The surface in question is a stretch of helix and the loop that follows it, on a carrier domain-containing protein from Micromonosporaceae. The helix mixes greasy side chains with charged ones, while the loop carries further acidic groups. Our binder is a nanobody of 116 residues.

Target: MDTSDTTDLRGRLADLVSEATGGEVAATDLLTGGSMVALGVDSLGLLRMVDAIESEYDVEVELNGPGRPLDTLDDLVALLTAAVPDDTR

Starting nanobody: EVQLVESGGGLVQAGGSLGLSCSASGLTIPNNIMGWYRQAPGKQREFVARILNEELTSYADTVKGRFTISRDNAKNTVYLQMNSLKPEDTAVYYCSSLTLLLIRYWGQGTLVTVSS

Predicted starting complex, target first:
């Protein structure tokens, strides 16, 4: 996945999170940038979200680096773009 | 204190089989993503297998059909059954647990050597 276009990444991540909830949380709601837990993503949804993201992007999702909680869709975007800033394709 | 302890590594001939286990203490695993990763000398750590629950497992393409991840929540243990082993599978295998708080824990690793 080319990370040079974060708009496409953000949209794809919104779809992945929505699918992880079985559609209970709409991608359009996630795109507003609100807290995923506040929007209704439950524990199983979070686990399914992580499984989908790690499978698609080959990354390790975690909070135990220095920094911030993964609470919003934009936090996920920042995680993925920070992980691969020098890798093209 | 959280600990993940891998066991079952060793030397095995190509085409052989080996079962790894990872026992967790200091946390319970039913709500965690459990996984196996591996790192060969001079290479980056790579994903091998991941399990959310009995219906949701994922595998790296290089191990599909040969490796099986499973979990026994009552024993707080996750397993990796490795069949049809190849020399390219030689690596240190690490157990991983990702909690609902998105905190990831790693085991110390267990060495698997596949001889040709």

Residues are numbered sequentially along each chain, not by an antibody scheme. The target's helical stretch runs from Ser43 to Ser55, and its loop from Glu60 to Asn64. All structures and binding effects here come from computer prediction, not from laboratory measurement. The starting design, our first lead, has no reliably modelled position on the target.

## Round 1

If I introduce R50L+L101W, does binding go down?

Prediction: Yes, it drops. CDR2 loses a positive charge and CDR3 gains a bulky ring. Neither design docks convincingly, so there are no contacts to explain the difference.

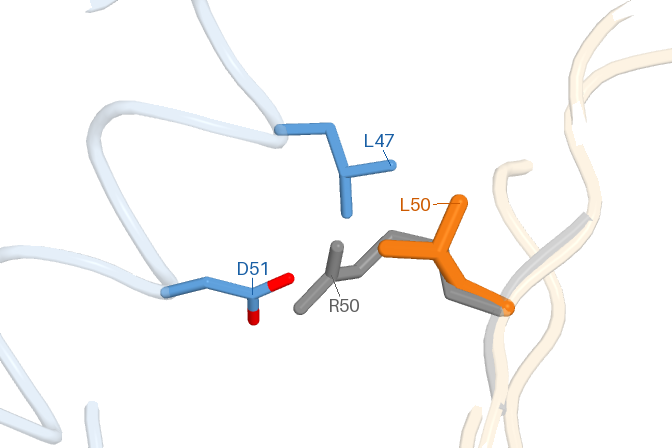
R50L near target Leu47 and Asp51, with the old binder laid onto the new pose; old side chains are gray, new ones orange and target residues blue. Each close-up shows one of several predicted models, with close polar atoms joined by dashes; some don't hold up in repeat predictions, and the text doesn't count them.

## Round 2

Is the R50Q+L98S+L100I+L102F variant going to bind the target worse?

Prediction: Yes, worse. CDR2 again loses its arginine, while three CDR3 leucines become polar, branched and aromatic respectively. The placement stays uncertain, and no single edit can be blamed.

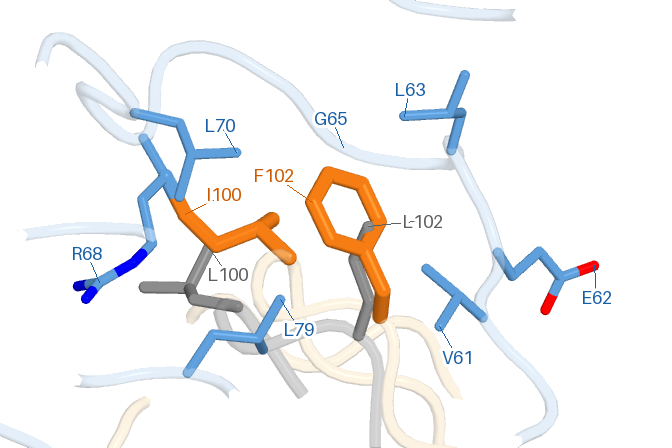
L102F and L100I, old binder overlaid on the new pose, with target residues including Val61, Glu62 and Leu63.

## Round 3

What happens to binding in the I33E+L98E+L102Y variant?

Prediction: It likely goes down. Two greasy residues, in CDR1 and CDR3, turn acidic, and CDR3 gains a tyrosine. Repulsion from the acidic target is plausible, but no dependable structure shows it.

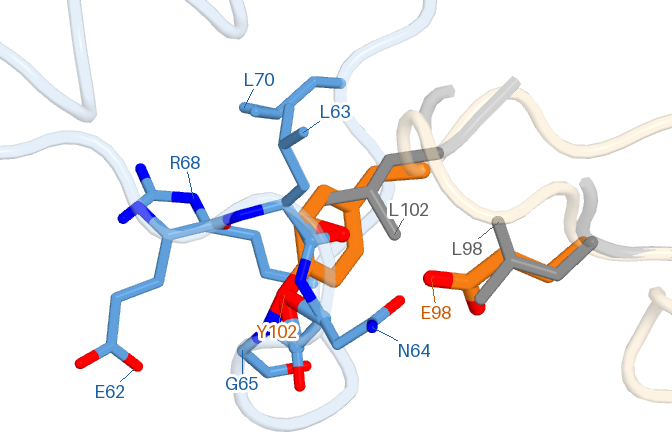
L102Y and L98E, old binder overlaid on the new pose, with target residues including Glu62, Leu63 and Asn64.

## Round 4

Which better describes the L52E variant: a stronger binder than the current lead, or a weaker one?

Prediction: A weaker one. This lone edit suggests that CDR2 prefers leucine to an acid here, though neither version settles on the target.

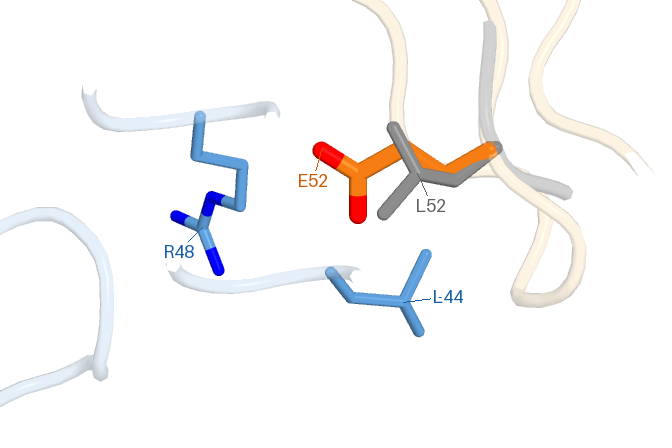
L52E beside target Leu44 and Arg48, old binder overlaid on the new pose.

## Round 5

So if I introduce R50T+L98M, does binding fall?

Prediction: Yes, it falls. A short polar residue replaces the CDR2 arginine, and flexible methionine replaces a CDR3 leucine. There is still no trustworthy interface to inspect.

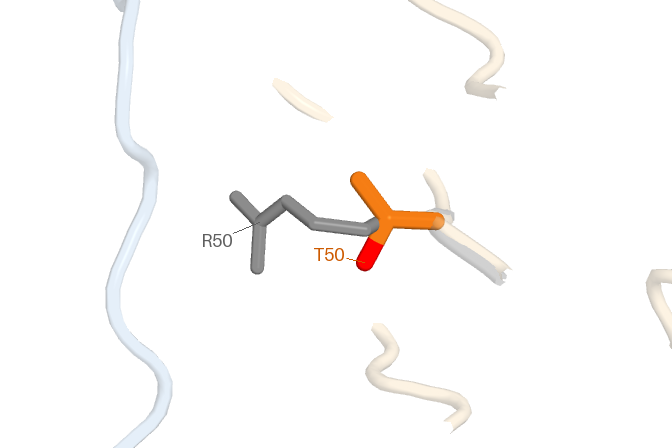
R50T, old binder overlaid on the new pose, with no target residue close enough to draw.

## Round 6

Will the R104Q variant bind the target worse?

Prediction: Yes, worse. Glutamine keeps this CDR3 position polar but removes its charge, which may matter against an acidic surface. Both placements are too uncertain to tell, and the starting design remains the current lead.

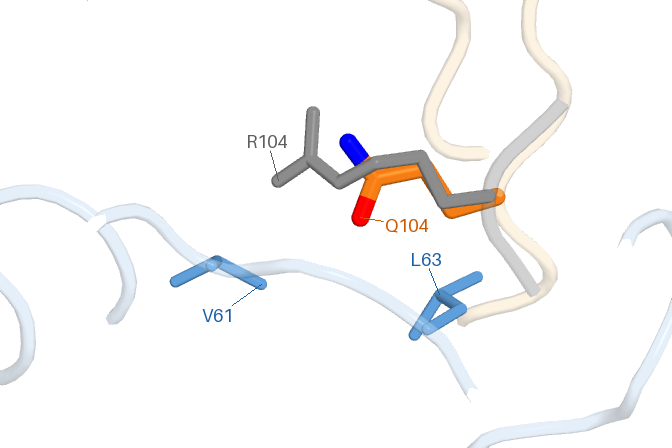
R104Q near target Val61 and Leu63, old binder overlaid on the new pose.

## Round 7

What becomes of binding in the S58T+L100V variant?

Prediction: It likely goes up. A well-defined complex now appears. In CDR2, Thr58 hydrogen-bonds to target Asp51, and in CDR3, Val100 rests against target Ser43 and Leu47. Both new side chains branch close to the backbone, which may steady their loops, but we cannot divide the credit. This becomes the current lead.

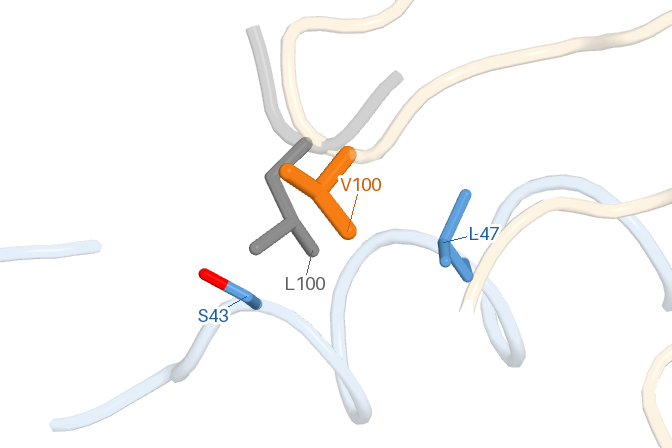
L100V with target Ser43 and Leu47.

## Round 8

Is L56T+T58R+V100A+R104D a stronger binder than the current lead, or a weaker one?

Prediction: A far weaker one. The model no longer places the binder with confidence. In the lead, CDR2's Leu56 and Thr58 meet target Asp51, and Val100 covers Ser43 and Leu47. Binder Arg104 forms salt bridges with target Glu54 and Glu62 and hydrogen-bonds to the loop. An aspartate there would face like charges, a reasonable suspect among four edits.

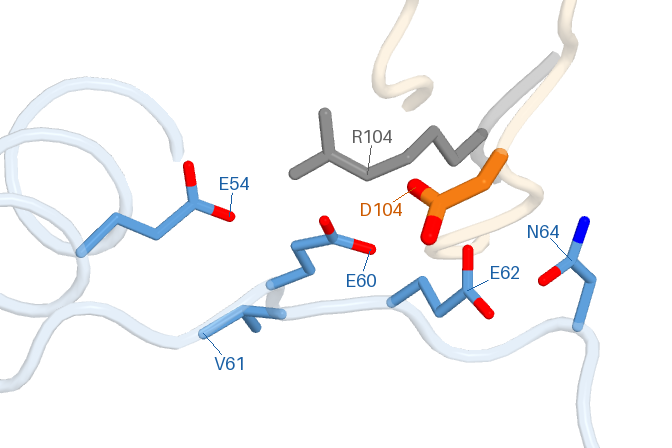
R104D laid onto the earlier pose, with target Glu54, Glu60, Val61, Glu62 and Asn64.

## Round 9

If I introduce I33F+T99L, does binding go down?

Prediction: Yes, it drops sharply. Ile33 in CDR1 sits against target Leu47, which Thr99 in CDR3 only grazes. Enlarging both may crowd that spot, and the variant has no reliable docking.

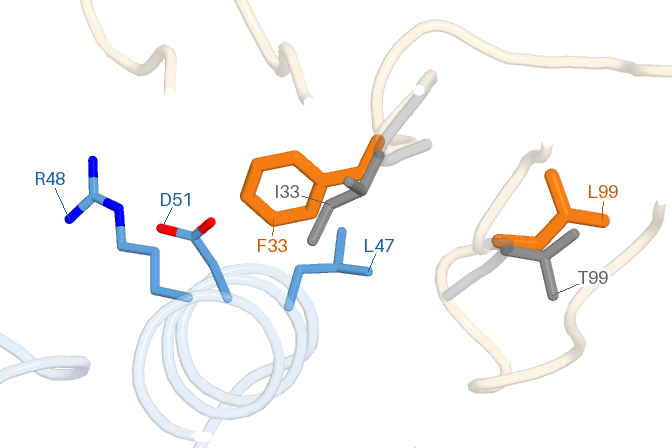
I33F and T99L with target Leu47, Arg48 and Asp51.

## Round 10

Is the I103P variant going to bind worse?

Prediction: No, better. In CDR3, Ile103 leans on target Asn64, whereas proline only brushes Glu62 and Asn64. The gains lie elsewhere: binder Ile33 reaches target Val50, Leu52 meets Leu47, and framework Tyr37 hydrogen-bonds to Glu54. Meanwhile binder Tyr37, Leu56 and Leu102 give up packing on target Glu60, Asp51 and Val50 respectively. Proline restricts the backbone, so it may reseat the binder by shaping CDR3. We carry it forward.

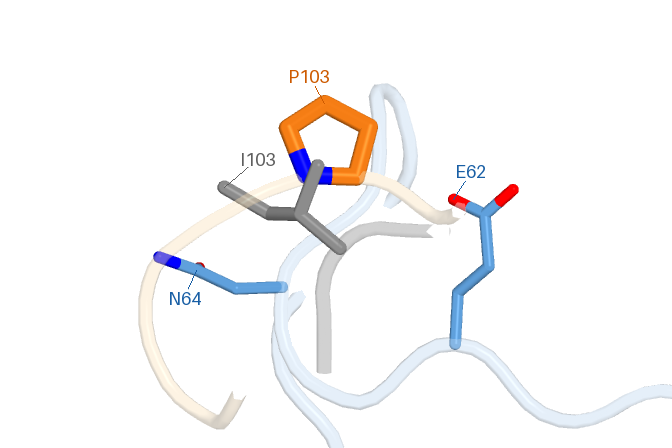
I103P with target Glu62 and Asn64.

## Round 11

What happens to binding with L101Y+R104I?

Prediction: It likely goes down a long way. The defined complex disappears. Binder Leu101 holds target Asn64 through its backbone, which tyrosine could also do in principle. Isoleucine, however, cannot reproduce Arg104's salt bridge to target Glu54 or its hydrogen bond to the Val61 backbone. That loss is the likelier cause, in keeping with rounds 6 and 8.

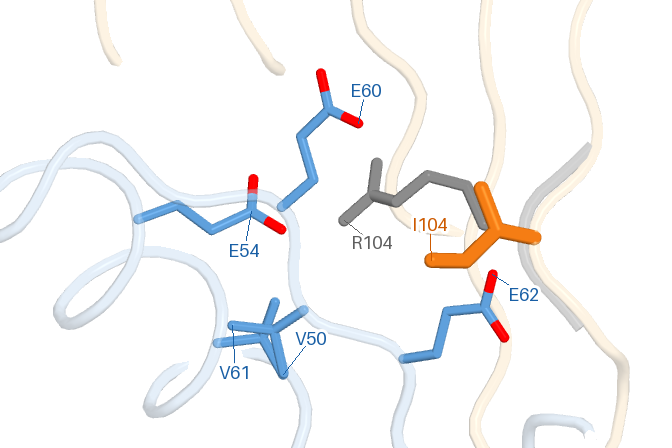
R104I laid onto the earlier pose, with target Val50, Glu54, Glu60, Val61 and Glu62.

## Round 12

Which better describes I33L: stronger than the current lead, or weaker?

Prediction: Far weaker. Binder Ile33 nestles against target Leu47 and Val50, yet merely moving its branch point leaves no convincing placement. The contacts do not explain so large an effect.

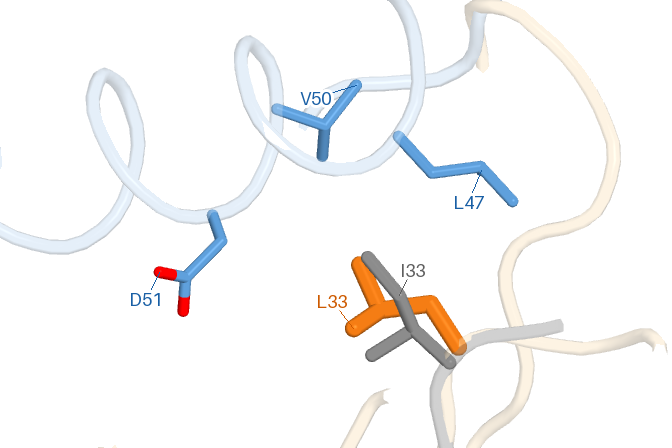
I33L laid onto the earlier pose, with target Leu47, Val50 and Asp51.

## Round 13

So if I introduce I33F+R50Y+L56N, does binding fall?

Prediction: Yes, steeply. The docking is again unreliable. In the lead, binder Arg50 forms salt bridges with target Asp51 and Glu54, and hydrogen-bonds to Ser55 and the Asp51 backbone. Uncharged tyrosine cannot replace that network. Phe33 may also fit poorly against target Leu47 and Val50, while binder Leu56 has only a glancing contact with Asp51 to lose.

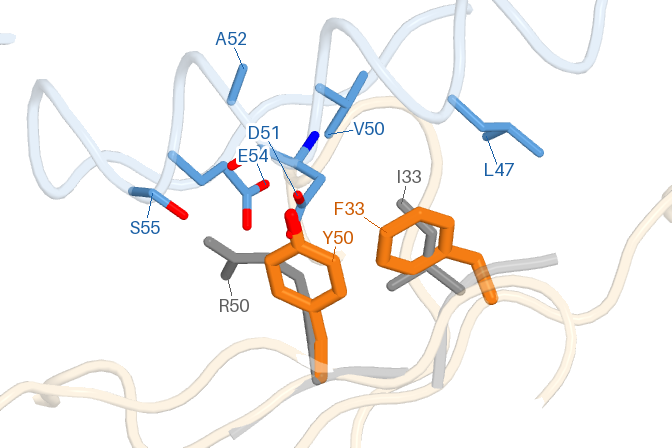
R50Y and I33F laid onto the earlier pose, with target residues including Leu47, Asp51, Glu54 and Ser55.

## Round 14

Will the I33L+N53D+L98I+L101N variant bind worse?

Prediction: No, far better. In CDR2, Asn53 hardly reaches target Leu44, but Asp53 forms a salt bridge with Arg48, the basic residue of this patch. Binder Leu33 covers target Leu47 and Val50 and adds Asp51, while Ile98 keeps Val50 but lets go of Leu47. Asn101 only skims target Asn64, and a backbone hydrogen bond to that residue now comes from Val100, which leaves target Leu63. Binder Arg50 adds packing on Glu54.

I33L alone is heavily penalized, so its effect evidently depends on its company. Perhaps positions 33 and 98, which share target Val50, need complementary shapes. No variant isolates that pairing or the new salt bridge. All four edits enter the current lead.

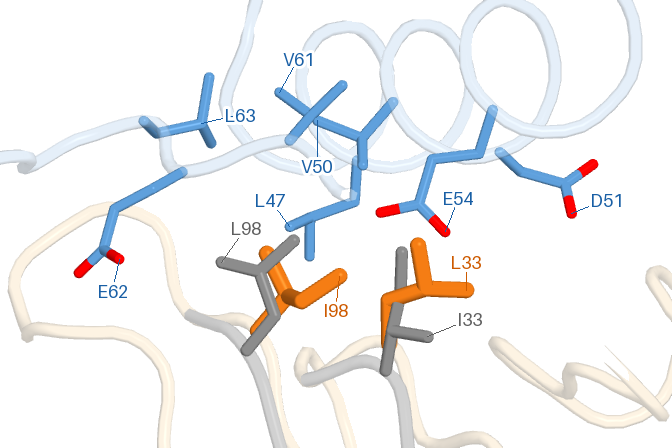
L98I and I33L with target residues including Leu47, Val50 and Asp51.

## Round 15

What becomes of binding with I29F+E55D+V100P?

Prediction: It likely goes up. Binder positions 29 in CDR1 and 55 in CDR2 make no lasting target contact before or after. Pro100 keeps target Ser43 and Leu47 but loses valine's contact with Leu46 and its backbone bond to Asn64. Binder Arg104 also stops packing on Glu62. These contacts do not account for the gain, though a stiffer CDR3 might. This is the new lead.

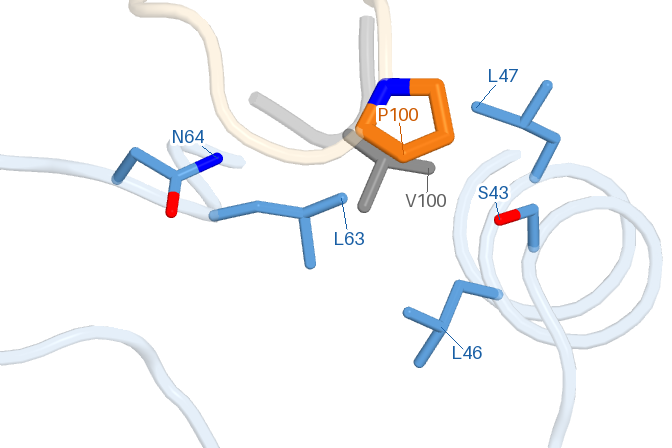
V100P with target Ser43, Leu46, Leu47, Leu63 and Asn64.

## Round 16

Is R50A+I98P+L102V+P103I stronger than the current lead, or weaker?

Prediction: Far weaker. No dependable complex remains. Alanine removes binder Arg50's polar network, and proline replaces Ile98, which in this lead touches both target Leu47 and Val50. The variant also alters Leu102, whose backbone binds target Asn64, and undoes round 10. Any of these could contribute.

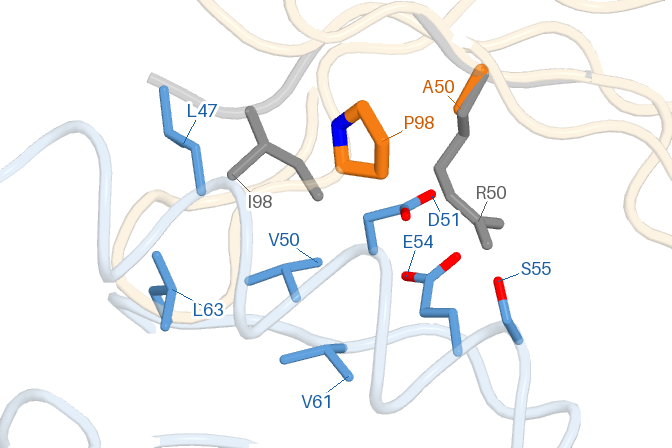
R50A and I98P laid onto the earlier pose, with target residues including Leu47, Val50, Asp51 and Glu54.

## Round 17

If I introduce R50S+D53N+I98V+N101G, does binding go down?

Prediction: Yes, it drops greatly. The binder loses its defined position. Ser50 and Asn53 cannot make the salt bridges to target Asp51, Glu54 and Arg48, which probably matters most. Val98 also offers less surface to target Leu47 and Val50, and glycine may loosen CDR3 where Asn101 skims target Asn64.

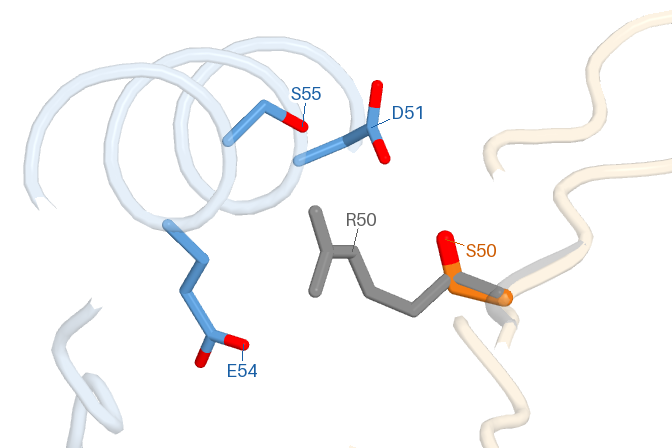
R50S laid onto the earlier pose, with target Asp51, Glu54 and Ser55.

## What this target wants

The best design comes from round 15 and carries I29F+I33L+N53D+E55D+S58T+L98I+L100P+L101N+I103P. It has a confidently modelled interface and is predicted to bind far better than the start.

Final nanobody: EVQLVESGGGLVQAGGSLGLSCSASGLTFPNNLMGWYRQAPGKQREFVARILDEDLTTYADTVKGRFTISRDNAKNTVYLQMNSLKPEDTAVYYCSSITPNLPRYWGQGTLVTVSS

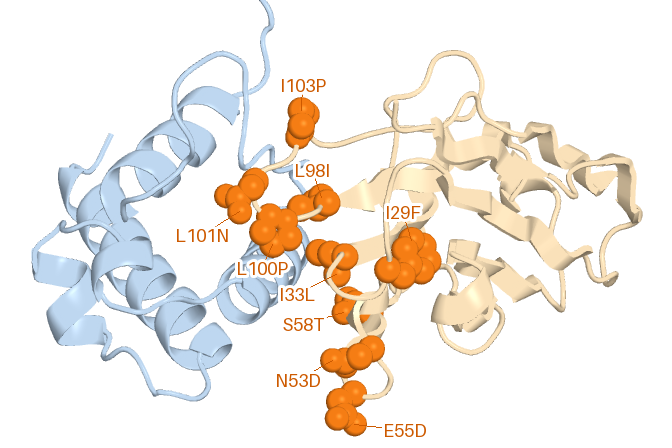
The final complex, with the target pale blue, the binder pale orange and side chains that differ from the start as orange spheres.

The predictions favor aliphatic side chains over the target's greasy patch. Binder Leu33 and Ile98 cover Leu47 and Val50, Leu52 lies on Leu44, Leu47 and Arg48, and Pro100 meets Ser43 and Leu47.

Around that patch they favor matched charges. Binder Arg50 pairs with target Asp51 and Glu54, Arg104 with Glu54, and Asp53 with Arg48. Binder Thr58 hydrogen-bonds to Asp51, and Leu56 packs on Arg48 and Asp51. The framework helps too, with Tyr37 bonding to target Glu54, and Arg45 and Trp106 meeting Glu60. Along the target's loop, the backbones of binder Leu102 and Arg104 bond to Asn64 and Glu62, with proline preferred over isoleucine between them.

The predictions argue against replacing binder Arg50 or Arg104. Every such variant fares worse, although only R104Q is tested alone. They also discourage glutamate at binder position 52 and, less cleanly, phenylalanine at 33 or acids at 33 and 98. Even a conservative swap at position 33 is best judged together with the edits around it.